# Pairing a minibinder with the edge of a glyoxalase-family sheet

An exposed β-strand poses a particular chemical problem. Its backbone offers hydrogen bonds that water can satisfy about as well as a protein can, so a binder must also fit the greasy and charged side chains around it. Here the strand belonged to an arthropod glyoxalase/fosfomycin resistance/dioxygenase domain-containing protein, and its partner was a 70-residue minibinder.

The target sequence, possibly one domain of the protein: MSGGLSDQEAAKCCSEPDPATRDFIMQQTMYRIKDPKASLDFYTRVLGMRLLQKLDFPEMKFSLYFMGFEESVPETGSREERARWAFSRKATIELTQ

The starting binder: QLFFAADPDIDFAIRFRPESDPEGRSFVSIYLDRRGRLSVRATGLDPGEEVSPAALRLAELAARHLDRLQ

Predicted complex (target, then binder):
Amino acid sequence: MSGGLSDQEAAKCCSEPDPATRDFIMQQTMYRIKDPKASLDFYTRVLGMRLLQKLDFPEMKFSLYFMGFEESVPETGSREERARWAFSRKATIELTQ
Amino acid sequence: QLFFAADPDIDFAIRFRPESDPEGRSFVSIYLDRRGRLSVRATGLDPGEEVSPAALRLAELAARHLDRLQ
Repeated sequence: MSGGLSDQEAAKCCSEPDPATRDFIMQQTMYRIKDPKASLDFYTRVLGMRLLQKLDFPEMKFSLYFMGFEESVPETGSREERARWAFSRKATIELTQ
Repeated sequence: QLFFAADPDIDFAIRFRPESDPEGRSFVSIYLDRRGRLSVRATGLDPGEEVSPAALRLAELAARHLDRLQ
């Protein structure tokens, strides 16, 4: 099929969500990074995001860095409580080393 | 486990959760591996956590359609 759909054709291809799944939202995207120091500087200083949570897996030699646009990040709570807070946010990015 | 990032073949993921349950324990993730293949999984945050019927339904529906999108 050549070219993209017209606006009208695209609209006709869209349907109402299945009732069982209507309530879902996009919580995060994940992609890999090679240099966490460079990435953290870029996402915080250049893009204005905050580090919401870091999860380390030392035996497997990798870490996860969750970034987002929150006004503040809780400093209290257990590691598990802070991780659940980060996953209750929406539109976050998981940077995977 | 929620973090399939430990699988070295996964390059990208999008995760979904119910908006009405922001502290809920169920997620649905669509994964793209380095060969360009899509997969989907419903998981909790922790191993052994019960996954809600809504997340299982979304994952099942998505899985039926993935081959058409590739």

All structures and outcomes here were computed, and none was measured. Each candidate was made by editing the incumbent, the best binder so far.

## The paired strand and its neighbours

In the starting model, the binder's first strand ran alongside target residues Ile25 to Met30. Its N-terminal loop reached target Phe57, Leu64 and Phe87, while its helix lay against target Asp18, Ala20, Thr21 and Phe24.

Proline in place of Arg15, with isoleucine in place of Leu58, brought no real change in predicted binding. Proline, which has no amide hydrogen, lost the backbone hydrogen bond to target Gln28, along with arginine's salt bridge to target Glu94. Ile58 shifted from target Phe24 toward Ala20. A new hydrogen bond from binder Gln1 to target Glu94 may have offset the losses. The starting design remained the incumbent.

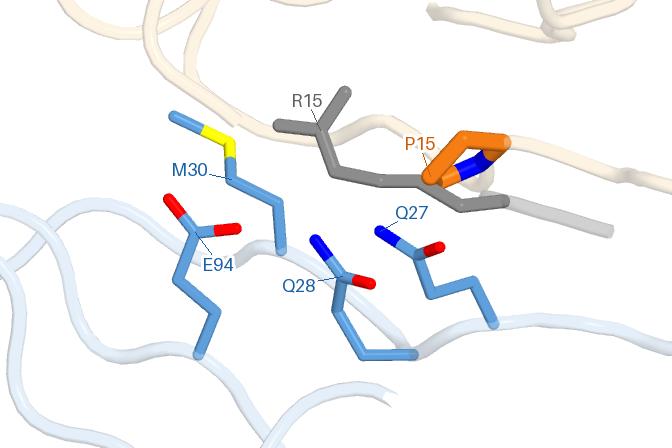
Proline in place of Arg15 near target Gln27, Gln28 and Glu94, with the old side chain gray, the new one orange and target residues blue. Each close-up shows one of several predicted models, with close polar atoms joined by dashes; the description keeps to bonds found in a majority of the models.

In the variant with leucine in place of Arg17, glutamine in place of Glu49, valine in place of Ala54 and arginine in place of Leu58, predicted recognition of the target was poorer. Arg17 had hydrogen-bonded to the backbone of target Phe87, Ser88 and Arg89, which a leucine side chain cannot do. Glu49 had paired with target Arg84, and the other two had touched target Phe24. The model could not place this binder reliably, so its new contacts were unknown.

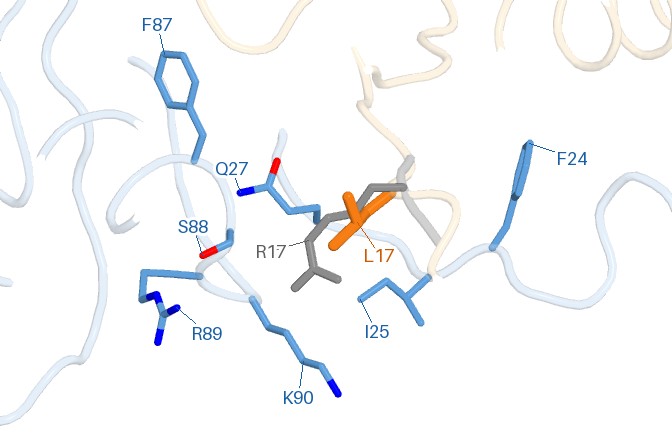
Leucine in place of Arg17, with target Ile25, Gln27 and Phe87 to Lys90.

The binder bearing isoleucine in place of Leu2, glutamate in place of Ile14 and phenylalanine in place of Leu58 was predicted to engage the target less tightly than the incumbent. Ile14 had rested against target Met26 and Thr29, where burying a charge could be costly. With no trustworthy model of the complex, however, the other edits were also suspects.

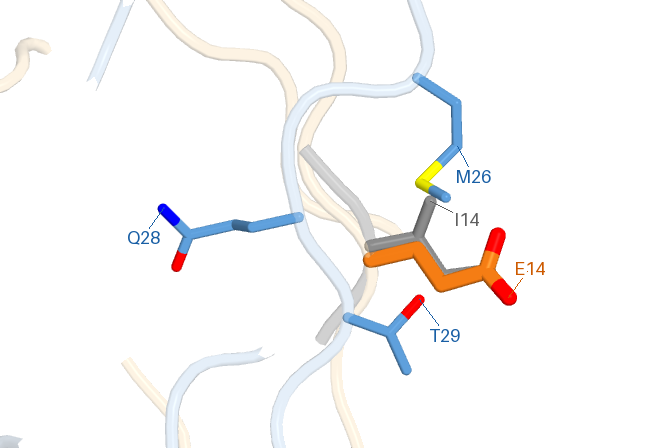
Glutamate in place of Ile14, beside target Met26, Gln28 and Thr29.

Given methionine in place of Ile10, valine in place of Ala13, tyrosine in place of Phe16 and leucine in place of Arg57, the model expected diminished binding. Met10 and Tyr16 kept the old contacts, and Val13 added packing on target Met30. Leu57, though, gave up the salt bridge to target Asp18, and the binder's Leu2 and Asp7 let go of target Phe87 and Arg32. Those losses may have outweighed the gain.

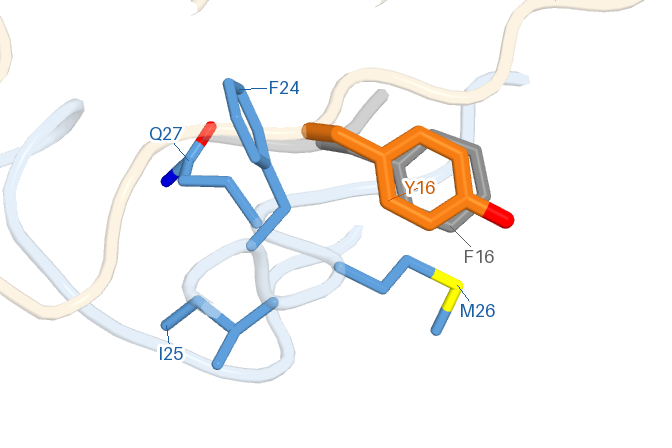
Tyrosine in place of Phe16, beside target Phe24, Ile25 and Met26.

## Around target Met30 and Arg32

Tyrosine in place of Ala5, leucine in place of Asp11, threonine in place of Arg15 and methionine in place of Phe16 left predicted binding about the same. The tyrosine spread across target Met30, Leu64 and Glu94 and hydrogen-bonded to Gln28. Meanwhile, Thr15 could not form the salt bridge to target Glu94, and Met16 lost touch with target Met26. Gains and losses plausibly cancelled.

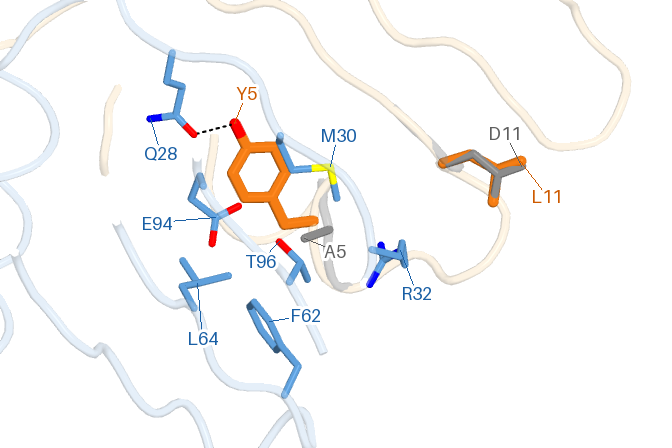
Tyrosine in place of Ala5 and leucine in place of Asp11, with target Gln28, Met30, Arg32 and Glu94.

With histidine in place of Ala5 and methionine in place of Phe16, modelled recognition was intact. His5 lay against target Met30 and hydrogen-bonded to Glu94, whereas Met16 kept target Ile25 but lost Phe24 and Met26. Position 5 apparently had room for a ring, though neither of these candidates was carried forward.

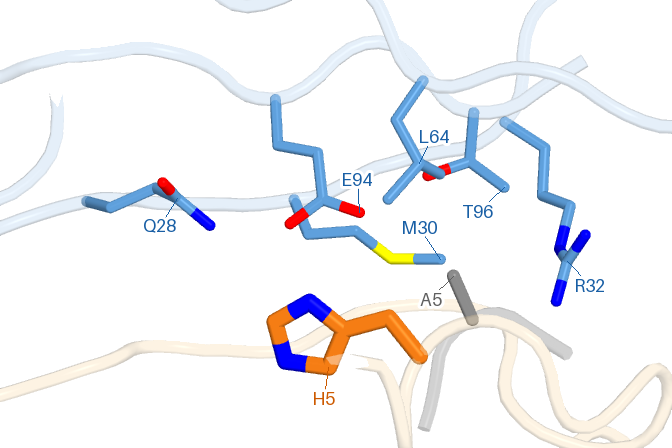
Histidine in place of Ala5, near target Met30, Arg32 and Glu94.

A candidate carrying methionine in place of both Asp11 and Phe12, valine in place of Ala13 and alanine in place of Pro18 was expected to bind less tightly than the incumbent. The edited positions kept or added contacts, but binder Phe16 left target Phe24, and binder Arg17 lost its packing on target Ile25 and its bond to Ser88. Removing the rigid proline may have loosened that end of the strand, although the edit was not tested alone.

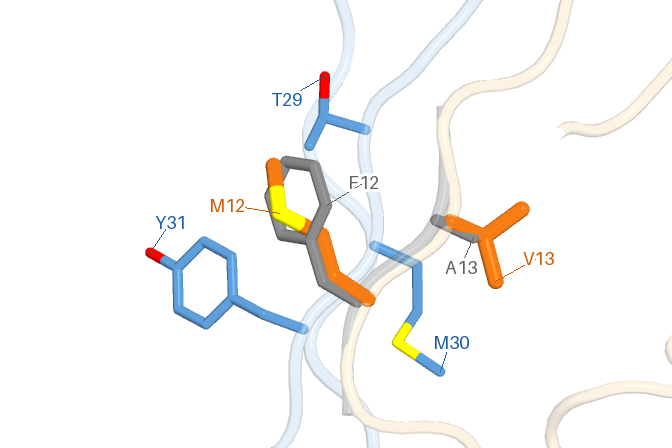
Valine in place of Ala13 and methionine in place of Phe12, opposite target Thr29, Met30 and Tyr31.

## The binder's helix and outer loops

Given glycine in place of Glu49 and isoleucine in place of Leu58, the model expected improved binding. Gly49 gave up the salt bridge to target Arg84, and Ile58 again traded target Phe24 for Ala20. Elsewhere, binder Phe3, Ala13 and Arg15 gained packing on target Ala83, Met30 and Phe87, respectively, suggesting that the binder had settled differently. Ile58 had earlier appeared in a neutral candidate, and neither edit could take sole credit. Both passed into the new incumbent.

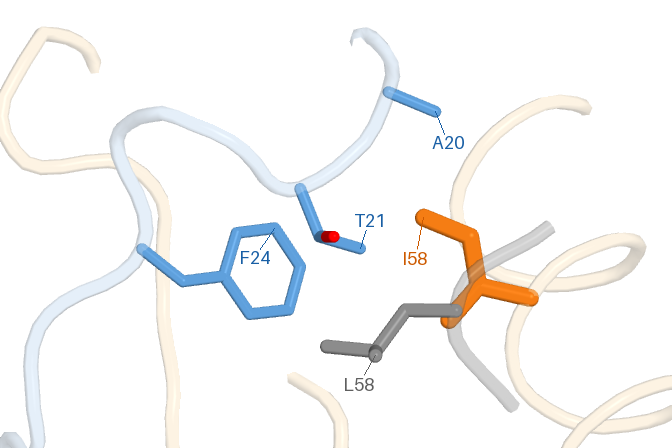
Isoleucine in place of Leu58, near target Ala20, Thr21 and Phe24.

Aspartate in place of Glu23, methionine in place of Leu45, histidine in place of Ala55 and glutamate in place of Leu61 made a better predicted binder. The flexible Met45 reached target Phe87 as well as Arg84, and His55 met target Phe24 where alanine had made no lasting contact. Covering these aromatic rings may have outweighed the cost of putting Glu61 near the similarly charged target Asp18. This candidate became the incumbent.

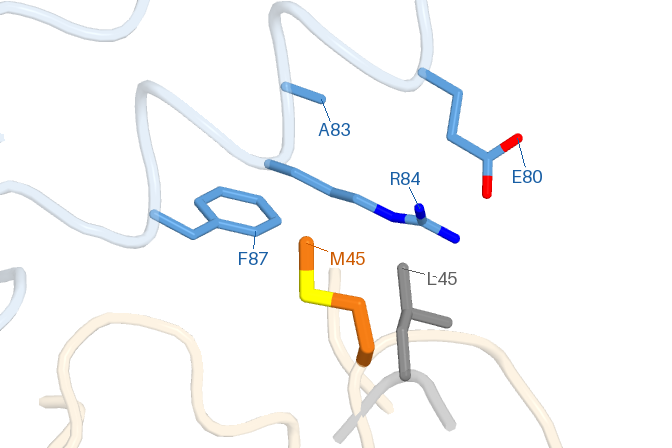
Methionine in place of Leu45, beside target Ala83, Arg84 and Phe87.

In the variant with glutamate back in place of Asp23 and alanine in place of both Val40 and Gly44, predicted recognition was better. Local contacts did not explain why: binder residue 23 only grazed target Ser88 in either form, and neither alanine held on to the target. Salt bridges appeared from binder Asp11 to target Arg32 and from binder Asp46 to target Arg84, perhaps through an adjustment of the fold. All three edits were kept.

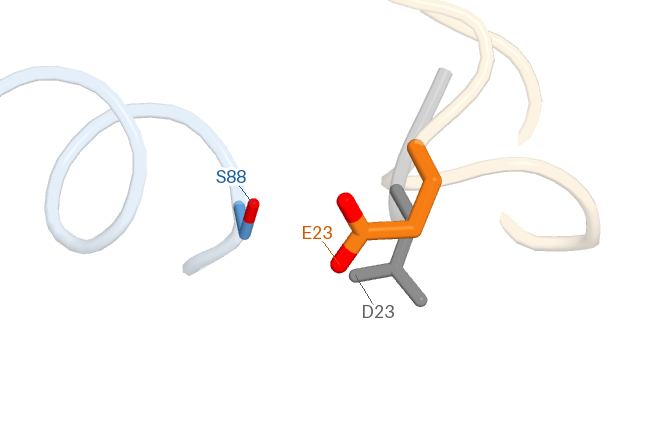
Glutamate in place of the binder's Asp23, near target Ser88.

## The loops flanking the strand

The binder bearing methionine in place of Phe3, arginine in place of Ser20, threonine in place of Pro22 and glutamate in place of Asp46 was predicted to engage far less tightly than the incumbent. Met3 kept target Phe57 but missed Leu64 and Phe87, which the broader ring had covered. Arg20 lost serine's hydrogen bonds to target Asp23, and Thr22 left target Ser88. Glu46 preserved its salt bridge, so the damage probably lay in the loops at either end of the strand.

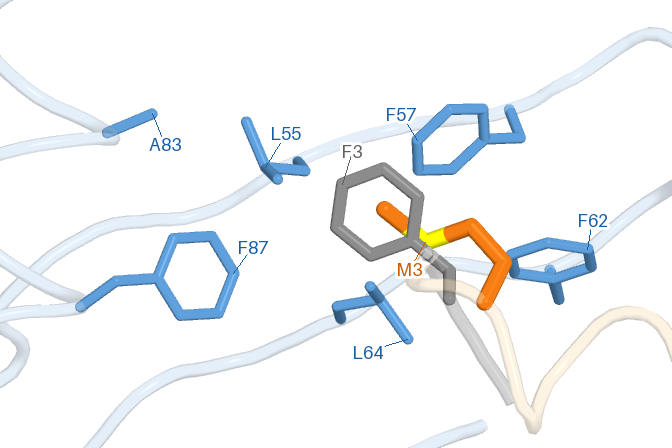
Methionine in place of Phe3, among target Phe57, Leu64 and Phe87.

Given arginine in place of Asp7 and valine in place of Glu19, the model expected weaker binding. Both positions kept their backbone hydrogen bonds, which pointed toward charge as the cause. Valine could not replace the salt bridge to target Lys90, and Arg7 added a positive charge to a loop that held target Arg32.

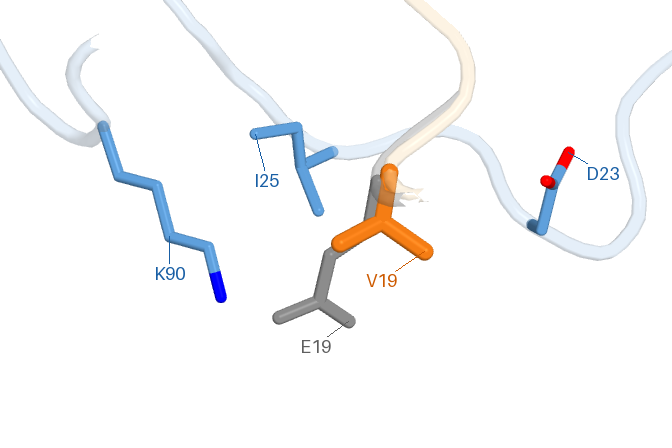
Valine in place of Glu19, beside target Asp23, Ile25 and Lys90.

## Side chains along the strand

Proline in place of Ala5, glutamate in place of Asp11 and lysine in place of Arg17 gave a worse predicted binder. Lysine kept the charge and the bond to target Phe87, but lost those to the Ser88 and Arg89 backbone, probably for want of arginine's forked array of donors. Glu11 also lost the salt bridge to target Arg32, and the binder's N-terminal loop slipped off target Phe87, so the cause may have been shared.

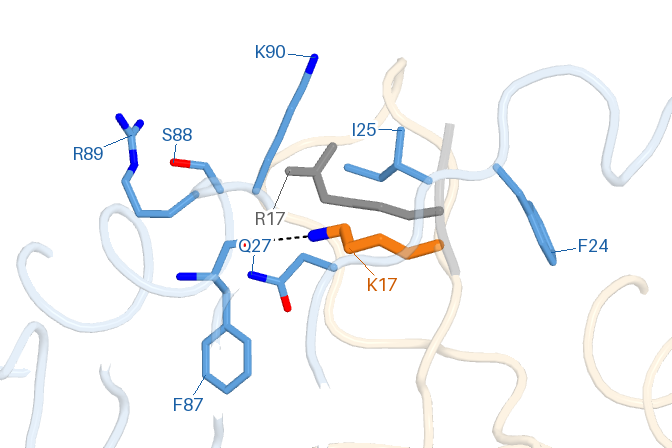
Lysine in place of Arg17, with target Gln27, Phe87, Ser88 and Arg89.

With phenylalanine in place of Leu2, methionine in place of Phe12, valine in place of Pro18 and glutamate in place of Asp46, computed recognition was far poorer. Met12 held target Tyr31 but lost Thr29, while the other edited positions kept their main partners. Binder Phe3 left target Leu64, and binder Asp11 lost its salt bridge. These shifts did not fully explain so large a drop.

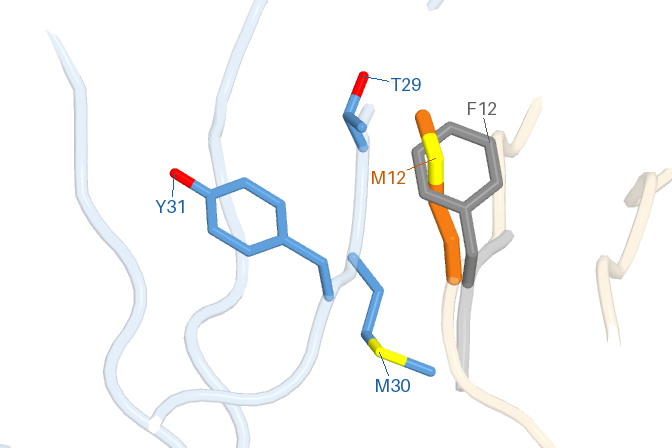
Methionine in place of Phe12, opposite target Thr29, Met30 and Tyr31.

The candidate with valine in place of Ile14 and isoleucine in place of Glu61 was modelled as binding less tightly than the incumbent. Val14 still touched target Met26, and Ile61 removed the like-charge pairing with target Asp18. Yet binder Leu2 and Phe3 both came away from target Phe87, a distant loss that may have outweighed any electrostatic relief.

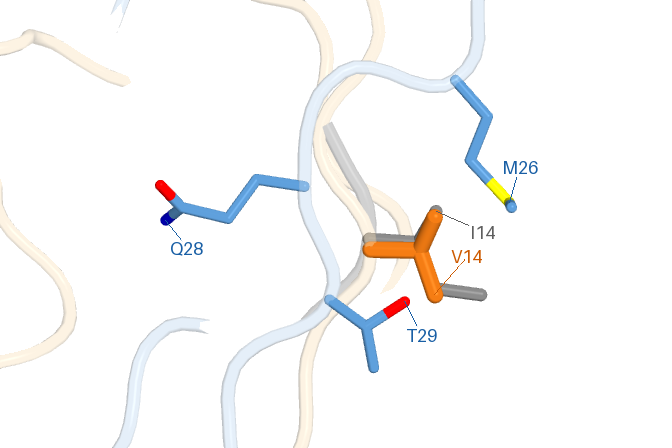
Valine in place of Ile14, beside target Met26, Gln28 and Thr29.

Given methionine in place of Arg17, arginine in place of Glu19, isoleucine in place of Glu23 and serine in place of Asp46, the model expected diminished binding. Met17 could not donate hydrogen bonds to the backbone of target Phe87 to Arg89, Arg19 faced the positive target Lys90, and Ser46 lost the salt bridge to target Arg84. New packing by Ile23 on target Glu80, Arg84 and Phe87 apparently did not repay these polar losses.

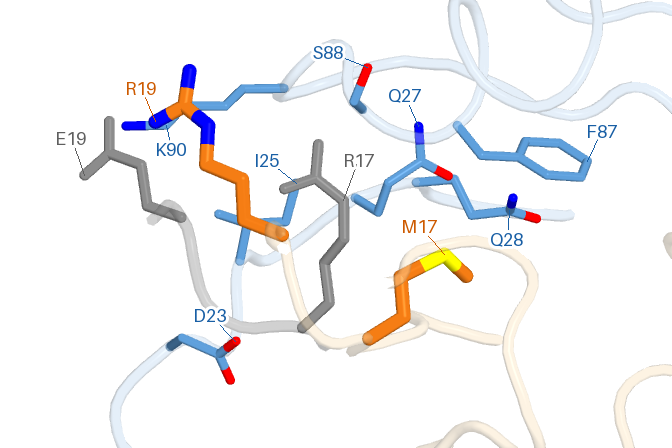
Methionine in place of Arg17 and arginine in place of Glu19, with target Asp23, Gln27, Phe87 and Lys90.

Aspartate in place of Gln1, methionine in place of Ile10, tyrosine in place of Phe16 and leucine in place of Arg25 produced a far worse predicted binder. Locally, little seemed amiss: Tyr16 still lay on target Phe24 and Met26, and Leu25 replaced a repulsion from target Arg84 with packing. The binder's N-terminal loop, however, lost target Leu64 and Phe87, and the contacts did not reveal which edit dislodged it.

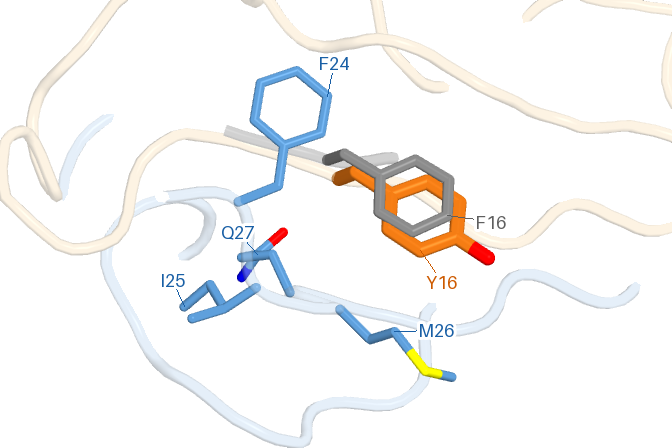
Tyrosine in place of Phe16, alongside target Phe24 to Gln27.

## Around target Asp23 and Lys90

In the variant with proline in place of Ile14 and lysine in place of Glu19, predicted recognition was far poorer. Proline only brushed target Met26, and its ring generally suits the middle of a strand badly. Lys19 turned an attraction to target Lys90 into a like-charge pairing, and the binder's N-terminal loop again released target Phe87. Any of these could have contributed.

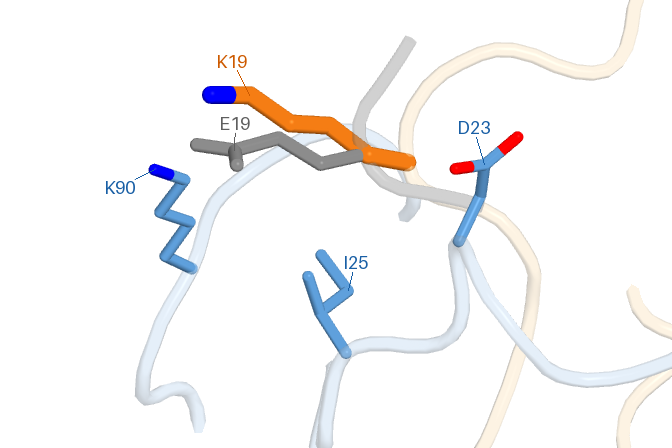
Lysine in place of Glu19, near target Asp23, Ile25 and Lys90.

The binder bearing arginine in place of Glu19 and leucine in place of both Arg25 and Arg57 was predicted to engage far less tightly than the incumbent. Arg19 added contacts with target Asp23 but put positive charge beside Lys90, and neither leucine found a stable partner. Salt bridges to target Asp18, Arg32 and Lys90 all vanished, a plausible reason for the large decline.

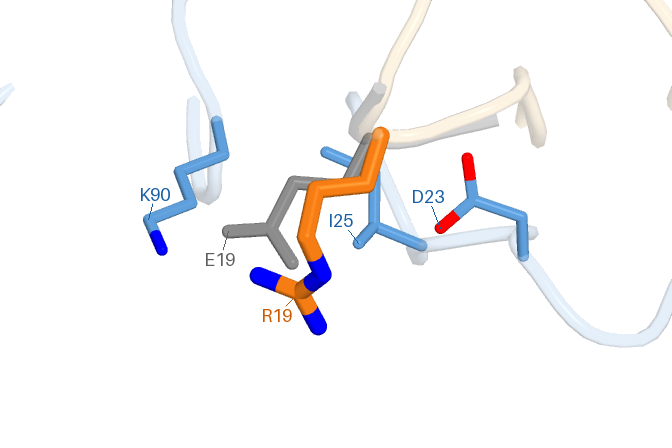
Arginine in place of Glu19, beside target Asp23, Ile25 and Lys90.

## The interface as a whole

The best design was the tenth candidate, predicted to bind far better than the start. It carried alanine in place of Val40 and Gly44, methionine in place of Leu45, glycine in place of Glu49, histidine in place of Ala55, isoleucine in place of Leu58 and glutamate in place of Leu61.

Its sequence: QLFFAADPDIDFAIRFRPESDPEGRSFVSIYLDRRGRLSARATAMDPGGEVSPAHLRIAEEAARHLDRLQ

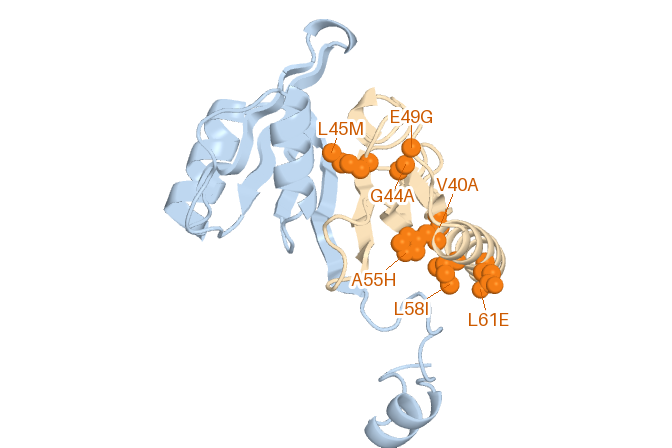
The whole final complex, with the target pale blue, the binder pale orange and side chains that differ from the start as orange spheres.

Because edits always came in groups, preferences at single positions remained inferences. The predictions favored keeping the binder's paired strand, with hydrophobic Phe12, Ile14, Phe16 and Pro18 against the target, and Arg17 donating hydrogen bonds to the backbone of target Phe87 to Arg89. They favored acids at binder positions 11, 19 and 46, facing target Arg32, Lys90 and Arg84, along with Arg57 opposite target Asp18 and a small polar Ser20 beside target Asp23.

Around that core, they favored covering the target's aromatic rings, with binder Phe3 and Met45 on target Phe87 and binder His55 on target Phe24. They disfavored candidates that replaced binder Arg17, even with lysine, removed or reversed the charge of Glu19, altered Ile14, or pulled Phe3 off target Phe87. Every predicted gain came from editing the surroundings while leaving the strand and the N-terminal loop as they were.